The starting design is a nanobody (VHH) modelled against a class I tRNA ligase family protein from Selenomonadaceae, possibly a single domain of it. It sits on a largely hydrophobic surface, making contact through all three CDRs and part of its framework.

Target sequence: EINLGQDGNFSRDALIQRINSDLANDLGNLLHRTLNMTIKFQDGVLLAPEGESEVDKSLKVDAKETVDFFKKNMQDMQLSATIKKVWAFISRANKYIDETTPWALAKDPAKKQELANVMYNLAESLRVISVLISPFMPVTAGRIWKQLNLPQAFKDVQIEDIESWGGVPAGLKVGEPEQLFPRIEVEKEEAEKPARRQSRRKLPSRRKQRRKKKCRA

Starting nanobody: QVQLQESGGGVVGPGGSLRLACAFSGRIGRGWILAWFRQTPGEERDFVAAIMWSFNLTSYGDFVEGRFTITRDNAKNTVNLQMNFLKPEDTADYYCAAIRFGANLRLLFYWGQGTQVTVSS

The predicted pose of the binder on its target:
Amino acid sequence: EINLGQDGNFSRDALIQRINSDLANDLGNLLHRTLNMTIKFQDGVLLAPEGESEVDKSLKVDAKETVDFFKKNMQDMQLSATIKKVWAFISRANKYIDETTPWALAKDPAKKQELANVMYNLAESLRVISVLISPFMPVTAGRIWKQLNLPQAFKDVQIEDIESWGGVPAGLKVGEPEQLFPRIEVEKEEAEKPARRQSRRKLPSRRKQRRKKKCRA
Amino acid sequence: QVQLQESGGGVVGPGGSLRLACAFSGRIGRGWILAWFRQTPGEERDFVAAIMWSFNLTSYGDFVEGRFTITRDNAKNTVNLQMNFLKPEDTADYYCAAIRFGANLRLLFYWGQGTQVTVSS
Repeated sequence: EINLGQDGNFSRDALIQRINSDLANDLGNLLHRTLNMTIKFQDGVLLAPEGESEVDKSLKVDAKETVDFFKKNMQDMQLSATIKKVWAFISRANKYIDETTPWALAKDPAKKQELANVMYNLAESLRVISVLISPFMPVTAGRIWKQLNLPQAFKDVQIEDIESWGGVPAGLKVGEPEQLFPRIEVEKEEAEKPARRQSRRKLPSRRKQRRKKKCRA
Repeated sequence: QVQLQESGGGVVGPGGSLRLACAFSGRIGRGWILAWFRQTPGEERDFVAAIMWSFNLTSYGDFVEGRFTITRDNAKNTVNLQMNFLKPEDTADYYCAAIRFGANLRLLFYWGQGTQVTVSS
């Protein structure tokens, strides 16, 4: 295992295997839920946010921490740590949906602004996530960008564009939902007759004695 | 497929400079890291420098101590390593690498054949 940087942990097997299935599930779920709920509850329009709840503040703090972590740790090519941090934010955004219950907000006309805030914050989370994953998954990031229908050309986006919350234009109409990870796994699986290459998965490698401690940093 | 060819190695005195170039073919762009490693006989390859295509983020091994600079030239499809203030300890075979994330985020390494750098008086 070998990293780019001082600890030399840049390993093909250790870095990615565990993250991959979780990424596909969590990220696809977040995008799917956000787009479908925006379409269903707000006719596809991301309304202007006004004010914020404590849960909204918590999400925004986590986003800022994730962006700051990315900038600091990518300077040393800490790819695994950075990917794990972005994953944690994706997971946090999914939990934010469960905490704010947009389906319940949508049933109450008095909660229209609160619903608008939640849907905006979810779209904004996806904007941030797409930029943060673009160095690793540029096709996927581009698909997220397109489905949010963001006006800035994805090729022109810089890390500085996500340092402040609120980059999604109010009034933006989201695009049509598409599967984020279509059938790619089928073509790859057929090439190796599965009993063979799911290498790291067939062992309990990550349950315990991972080299840990050393640098709890 | 991606192919990498290093050039620019040679012999130089202590304190001197060399510029290594790595010409790459194939589609390299977003999703890729371009890097230099070095190896002395009997040892493992040491990380020297890397540049991530996205955002042009760079990283250097500790022993570089600000003496080397990695850059890329999109028009020429090269990644370059400017090495200044060379020391005898920098003598090694230098390898260019292209690294990308596969569909399941596995890292895929593509290596060049290497170019020798010798620092001696």

Numbering runs sequentially along each chain rather than following an antibody scheme. All structures and binding effects here are computed predictions, not experimental findings.

In CDR2, binder M52, S54, F55, L57 and S59 cover a patch that includes target F70, M74, M77, P135 and I159. In CDR3, binder F101 and L105 meet target F136, while binder L107 and F109 rest against target F10. Binder I33, F37 and F47 gather around target L4.

The first variant, L107T in CDR3, is predicted to impair binding. The binder's leucine lies against target F10, whereas threonine only grazes it, along with target I2 and G8. The pose moves, and binder R106 loses its hydrogen bond to target Q17. A shorter, partly polar side chain probably covers the aromatic ring less well.

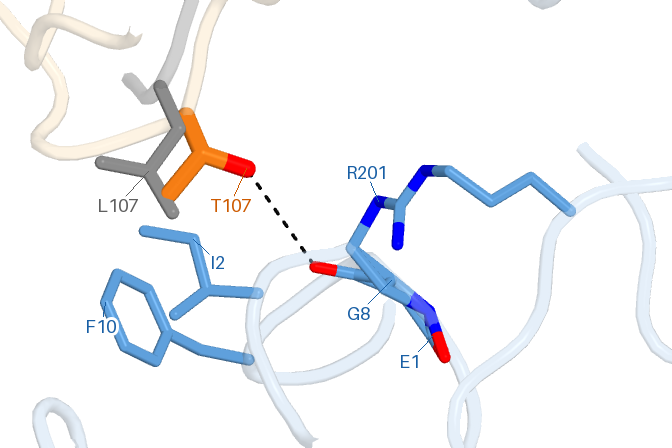
L107T near target I2, G8 and F10, with the old binder laid onto the new pose, the old side chain in gray, the new one in orange and target residues in blue. Dashes in these pictures mark polar contacts in a single prediction; the text goes by what most predictions agree on, which may be fewer bonds.

With L107D at the same position, predicted affinity decreases sharply. The model cannot place this variant reliably, so its contacts are unknown. A carboxylate is costly to remove from water, which likely makes it a poor replacement for leucine beside target F10.

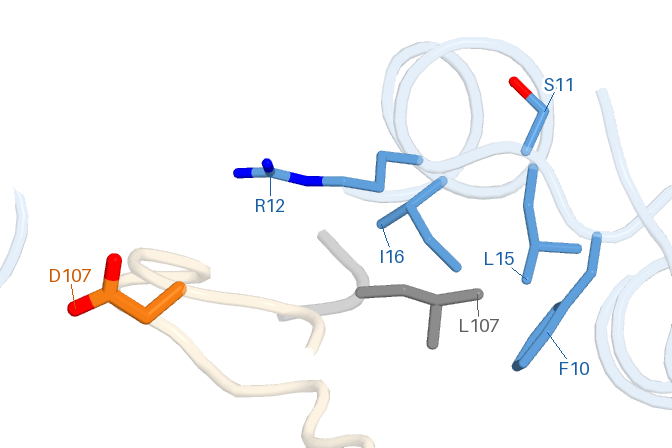
L107D laid onto the earlier design's pose, near target F10, R12, L15 and I16.

F109Y, also in CDR3, leaves computed binding about the same. The phenylalanine touches target F10, while in a shifted pose the tyrosine merely brushes target I2, L4 and L203. That particular ring contact seems dispensable, but the mutation offers no gain and is not kept.

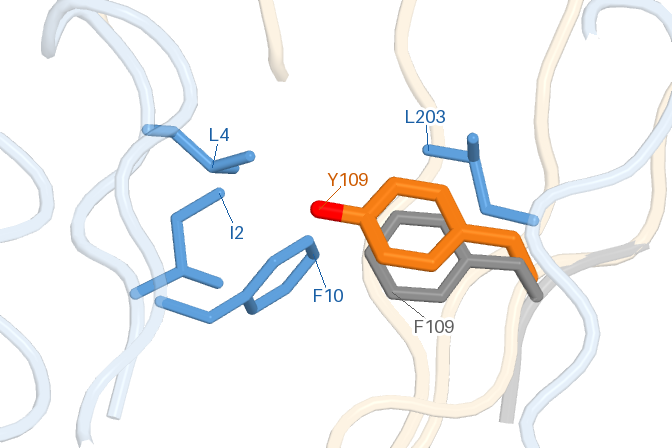
F109Y with the old binder laid onto the new pose, near target I2, L4, F10 and L203.

The same substitution at another CDR3 position, F101Y, underperforms in silico. Binder F101 nestles against target L79 and F136, and the tyrosine variant has no dependable pose. The only chemical difference is a hydroxyl, which may find neither room nor a hydrogen-bond partner among these nonpolar residues.

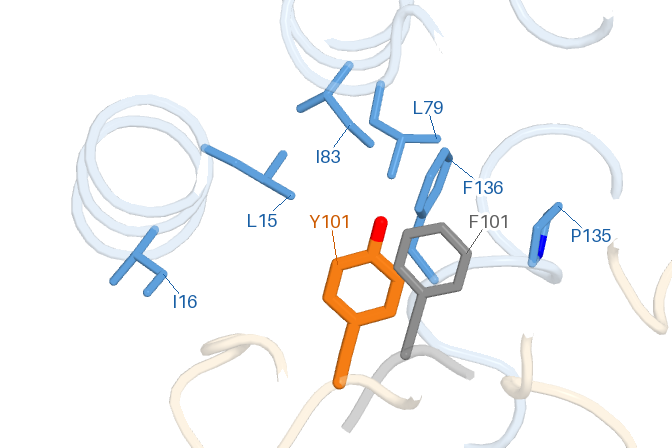
F101Y and its surroundings, including target L79, I83, P135 and F136.

For I99T in CDR3, the predicted effect is strongly negative. Binder I99 makes only glancing contact with target L4, so the contacts do not explain such a large loss, and the variant's placement is uncertain. One possibility is that isoleucine supports the shape of the loop.

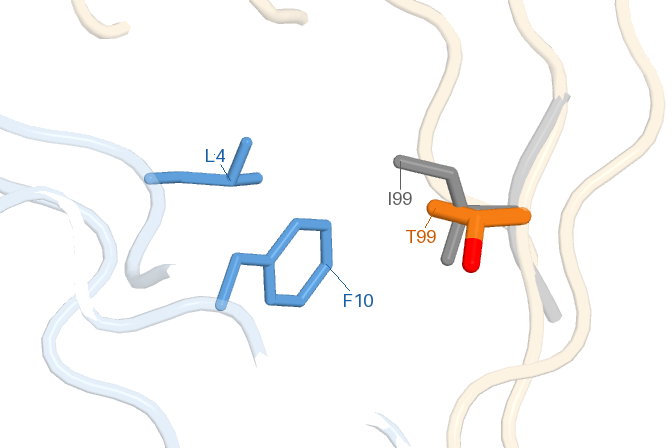
I99T laid onto the earlier design's pose, beside target L4 and F10.

Computed binding goes down with L107F. The ring leaves target F10 for target L79, I83 and F136, and as the nanobody repositions, binder M52, L57 and S59 each lose a contact, though others form. With threonine and aspartate also falling short, this position appears to prefer leucine's size and shape as well as its hydrophobicity.

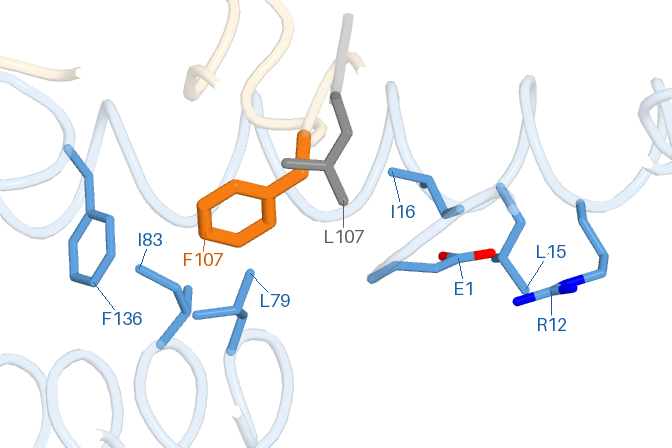
L107F among target L15, I16, L79, I83 and F136.

The next variant combines M52F in CDR2 with A103P and R106E in CDR3, and it outperforms the starting design in silico. Binder F52 keeps the methionine's contacts with target M74 and M77 and trades target P135 for L79. Binder P103 settles against target I184, which alanine only skimmed. Binder E106 has no stable partner, so the arginine's hydrogen bond to target Q17 is gone, but so is its like-charge encounter with target R12.

In the adjusted pose, binder S59 hydrogen-bonds to the backbone of target Q75, and binder F55 reaches target V131. Better hydrophobic fit, a stiffer loop and less repulsion are all plausible, but no single mutation can take the credit. All three are carried forward in the best design so far.

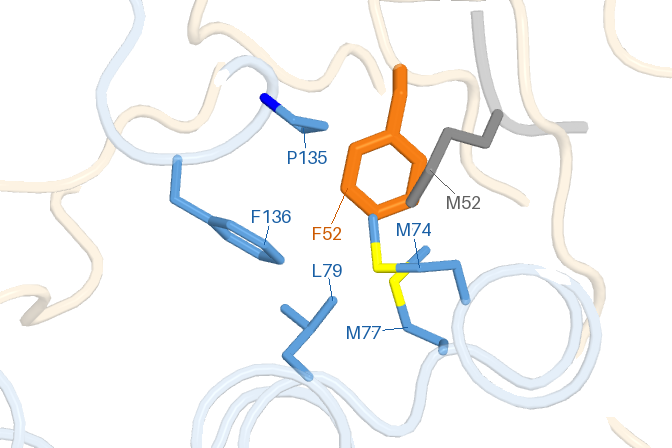
M52F with target M74, M77, L79, P135 and F136.

Adding L57I in CDR2 is predicted to improve binding. In the best design so far, the leucine contacts only target F70. With some movement of the pose, isoleucine touches target F70, M74 and Q75. Branching closer to the backbone seems to fit this helical surface better while keeping the side chain nonpolar. The mutation is kept, and this variant becomes the best design so far.

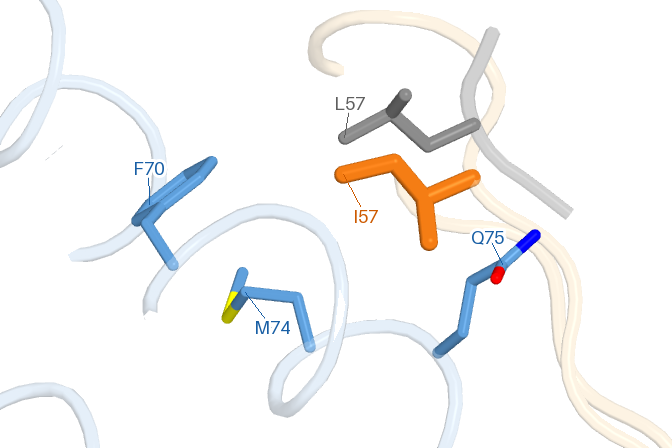
L57I beside target F70, M74 and Q75.

W32F in CDR1 makes no appreciable difference to predicted affinity. The pose shifts, but neither ring holds a lasting contact with the target, which fits a position outside the interface. Binder W32 stays.

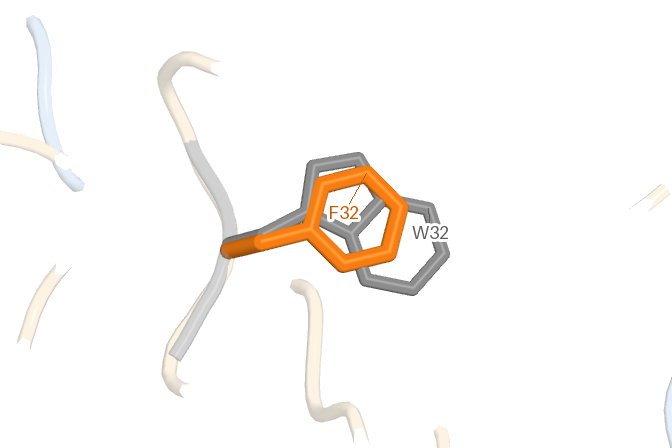
W32F with the old binder laid onto the new pose and no target residue close enough to draw.

When S59R in CDR2 is combined with L108I and F109M in CDR3, computed binding goes down steeply. Binder R59 still touches target M77, but its hydrogen bond goes to the backbone of target D76 instead of Q75, and the pose changes. Binder positions 108 and 109 have no persistent target contact before or after. The long arginine could displace CDR2, or the other two mutations could disturb CDR3; this variant cannot separate those possibilities.

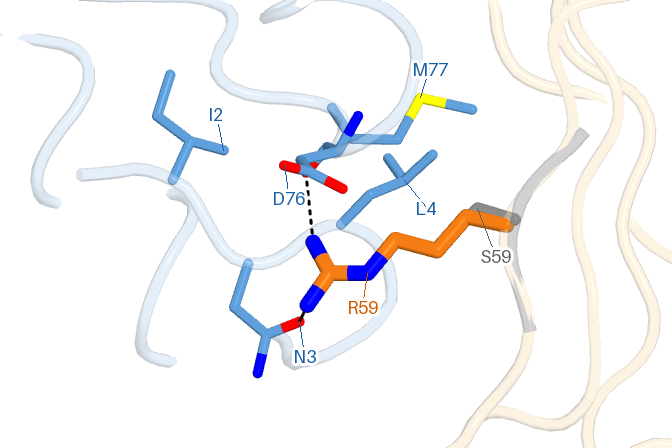
S59R with the old binder laid onto the new pose, near target L4, D76 and M77.

F101K is predicted to impair binding severely, and no reliable pose emerges. It replaces the ring lying against target L79 and F136 with a flexible, charged chain. Together with the tyrosine result, this suggests a site that tolerates polar groups poorly.

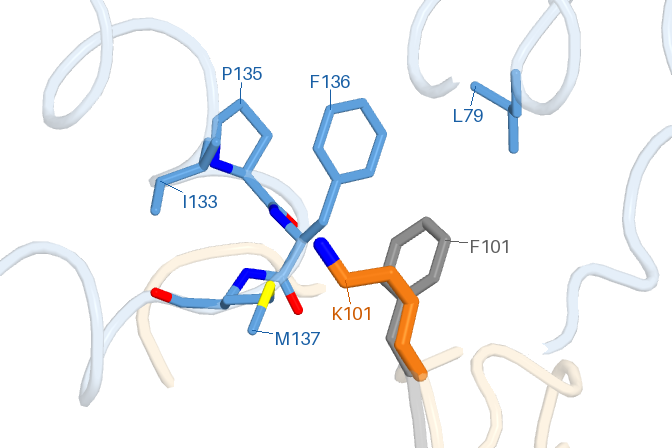
F101K laid onto the earlier design's pose, near target L79, P135, F136 and M137.

A variant carrying T58Y in CDR2 with N104Y and L107F in CDR3 underperforms by a wide margin in silico. Binder position 58 only brushes target Q75 either way, and position 104 trades faint contacts around target Q17 for faint ones with target I16 and I19. In the shifted pose, binder F107 retains the leucine's contacts with target F10 and L15 and adds target L79. L107F was unfavorable alone in the starting design and may contribute here, but the loss cannot be assigned to one mutation.

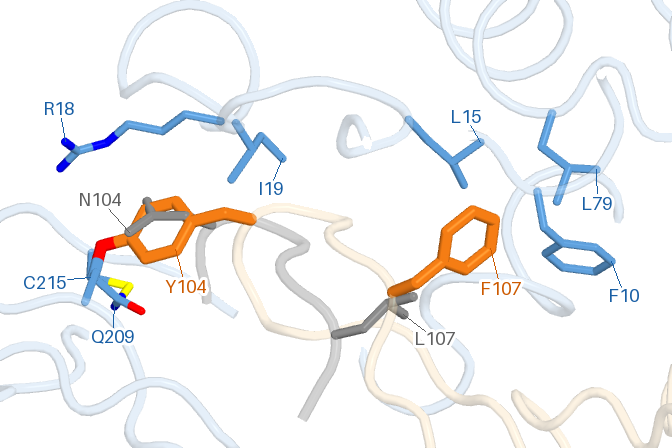
L107F and N104Y, with target residues including F10, L15, R18, I19 and L79.

Predicted affinity decreases greatly with F55S in CDR2. The binder's phenylalanine spans target V131, P135, Q158 and I159, and the serine variant cannot be positioned with confidence. A small polar side chain would leave most of that surface uncovered, so the ring is probably an anchor.

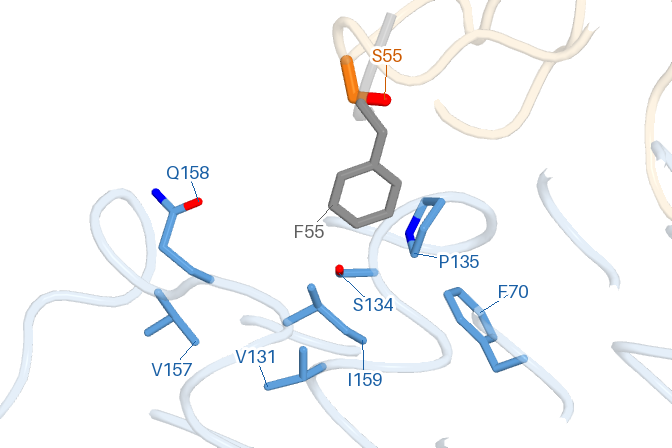
F55S laid onto the earlier design's pose, near target F70, V131, P135, Q158 and I159.

The predicted effect of F52W in CDR2 is negative. Tryptophan keeps the contacts with target M74, M77 and L79 and adds target P135 and F136, but the pose moves. Touching more residues need not mean fitting better, and the larger ring may push the surrounding interface out of its preferred arrangement.

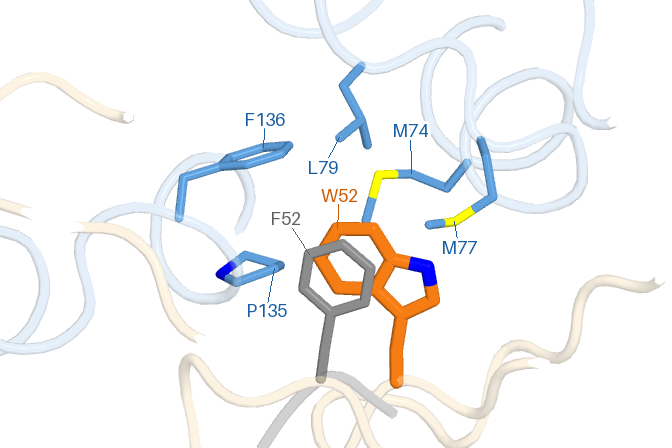
F52W among target M74, M77, L79, P135 and F136.

On its own, T58Y also lowers computed binding. Both threonine and tyrosine make only slight contact with target Q75, yet the pose shifts and binder S54 loses target P135. The effect may be indirect, through the seating of CDR2. The drop is smaller than for the triple variant containing T58Y, which suggests that its companions added to that loss.

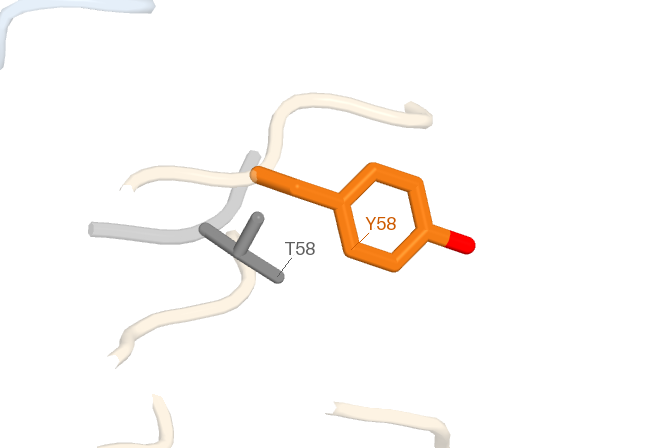
T58Y, with no target residue close enough to draw.

Together, G31T in CDR1, F52G in CDR2 and I99V in CDR3 are predicted to impair binding heavily, leaving no trustworthy pose. Binder G31 lies at the fringe of target S134, P135 and P138, where threonine might crowd. Glycine at binder position 52 removes the ring contacting target M74, M77 and L79, and valine shortens binder I99, which by now rests on target F10. Any of these could matter.

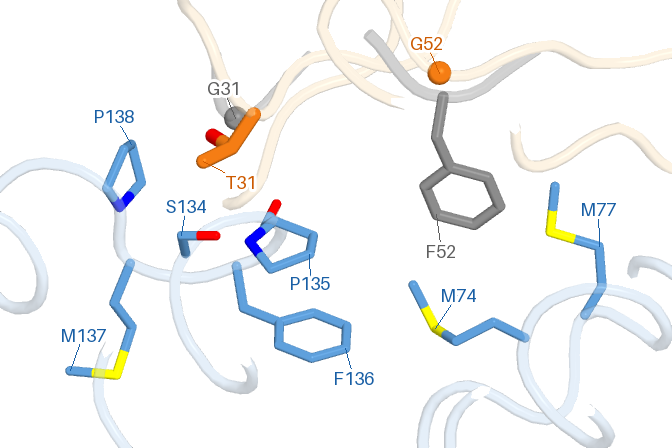
G31T and F52G laid onto the earlier design's pose, near target M74, M77, P135, F136 and P138.

The best design overall carries M52F, L57I, A103P and R106E. Its predicted binding is far better than that of the start, and the modelled interface is moderately confident.

Final nanobody: QVQLQESGGGVVGPGGSLRLACAFSGRIGRGWILAWFRQTPGEERDFVAAIFWSFNITSYGDFVEGRFTITRDNAKNTVNLQMNFLKPEDTADYYCAAIRFGPNLELLFYWGQGTQVTVSS

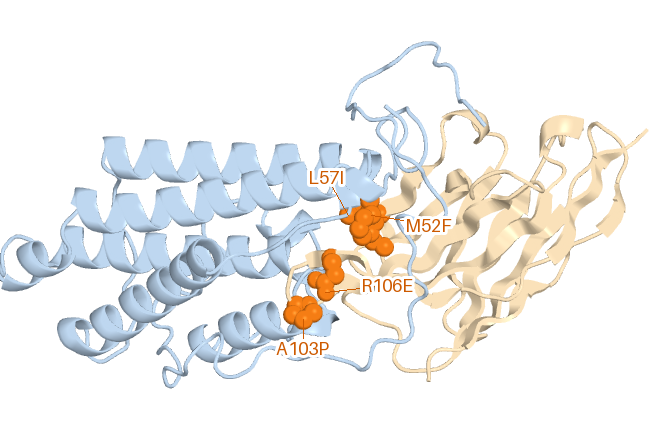
The whole final complex, with the target in pale blue, the binder in pale orange and side chains that differ from the start as orange spheres.

For this target, the predictions favor nonpolar side chains of well-matched size. In CDR2, that means binder F55 over target V131, P135 and I159, binder I57 against target F70 and M74, and binder F52 against target M74, M77 and L79, where tryptophan does less well. Binder S59 supplies a hydrogen bond to the backbone of target Q75.

In CDR3, they favor binder F101 against target L79 and F136, with binder L105 nearby on target I83 and F136. Binder I99 and L107 provide aliphatic cover for target F10, joined by framework F37 and F47. The combination of F52, P103 and E106 is favored as a set, while binder positions 32 and 109 each tolerate the aromatic swap tried there.

The predictions argue against polar or charged replacements at binder positions 55, 99, 101 and 107, and against extra bulk at 52, 58 and 107, even when it brings new contacts.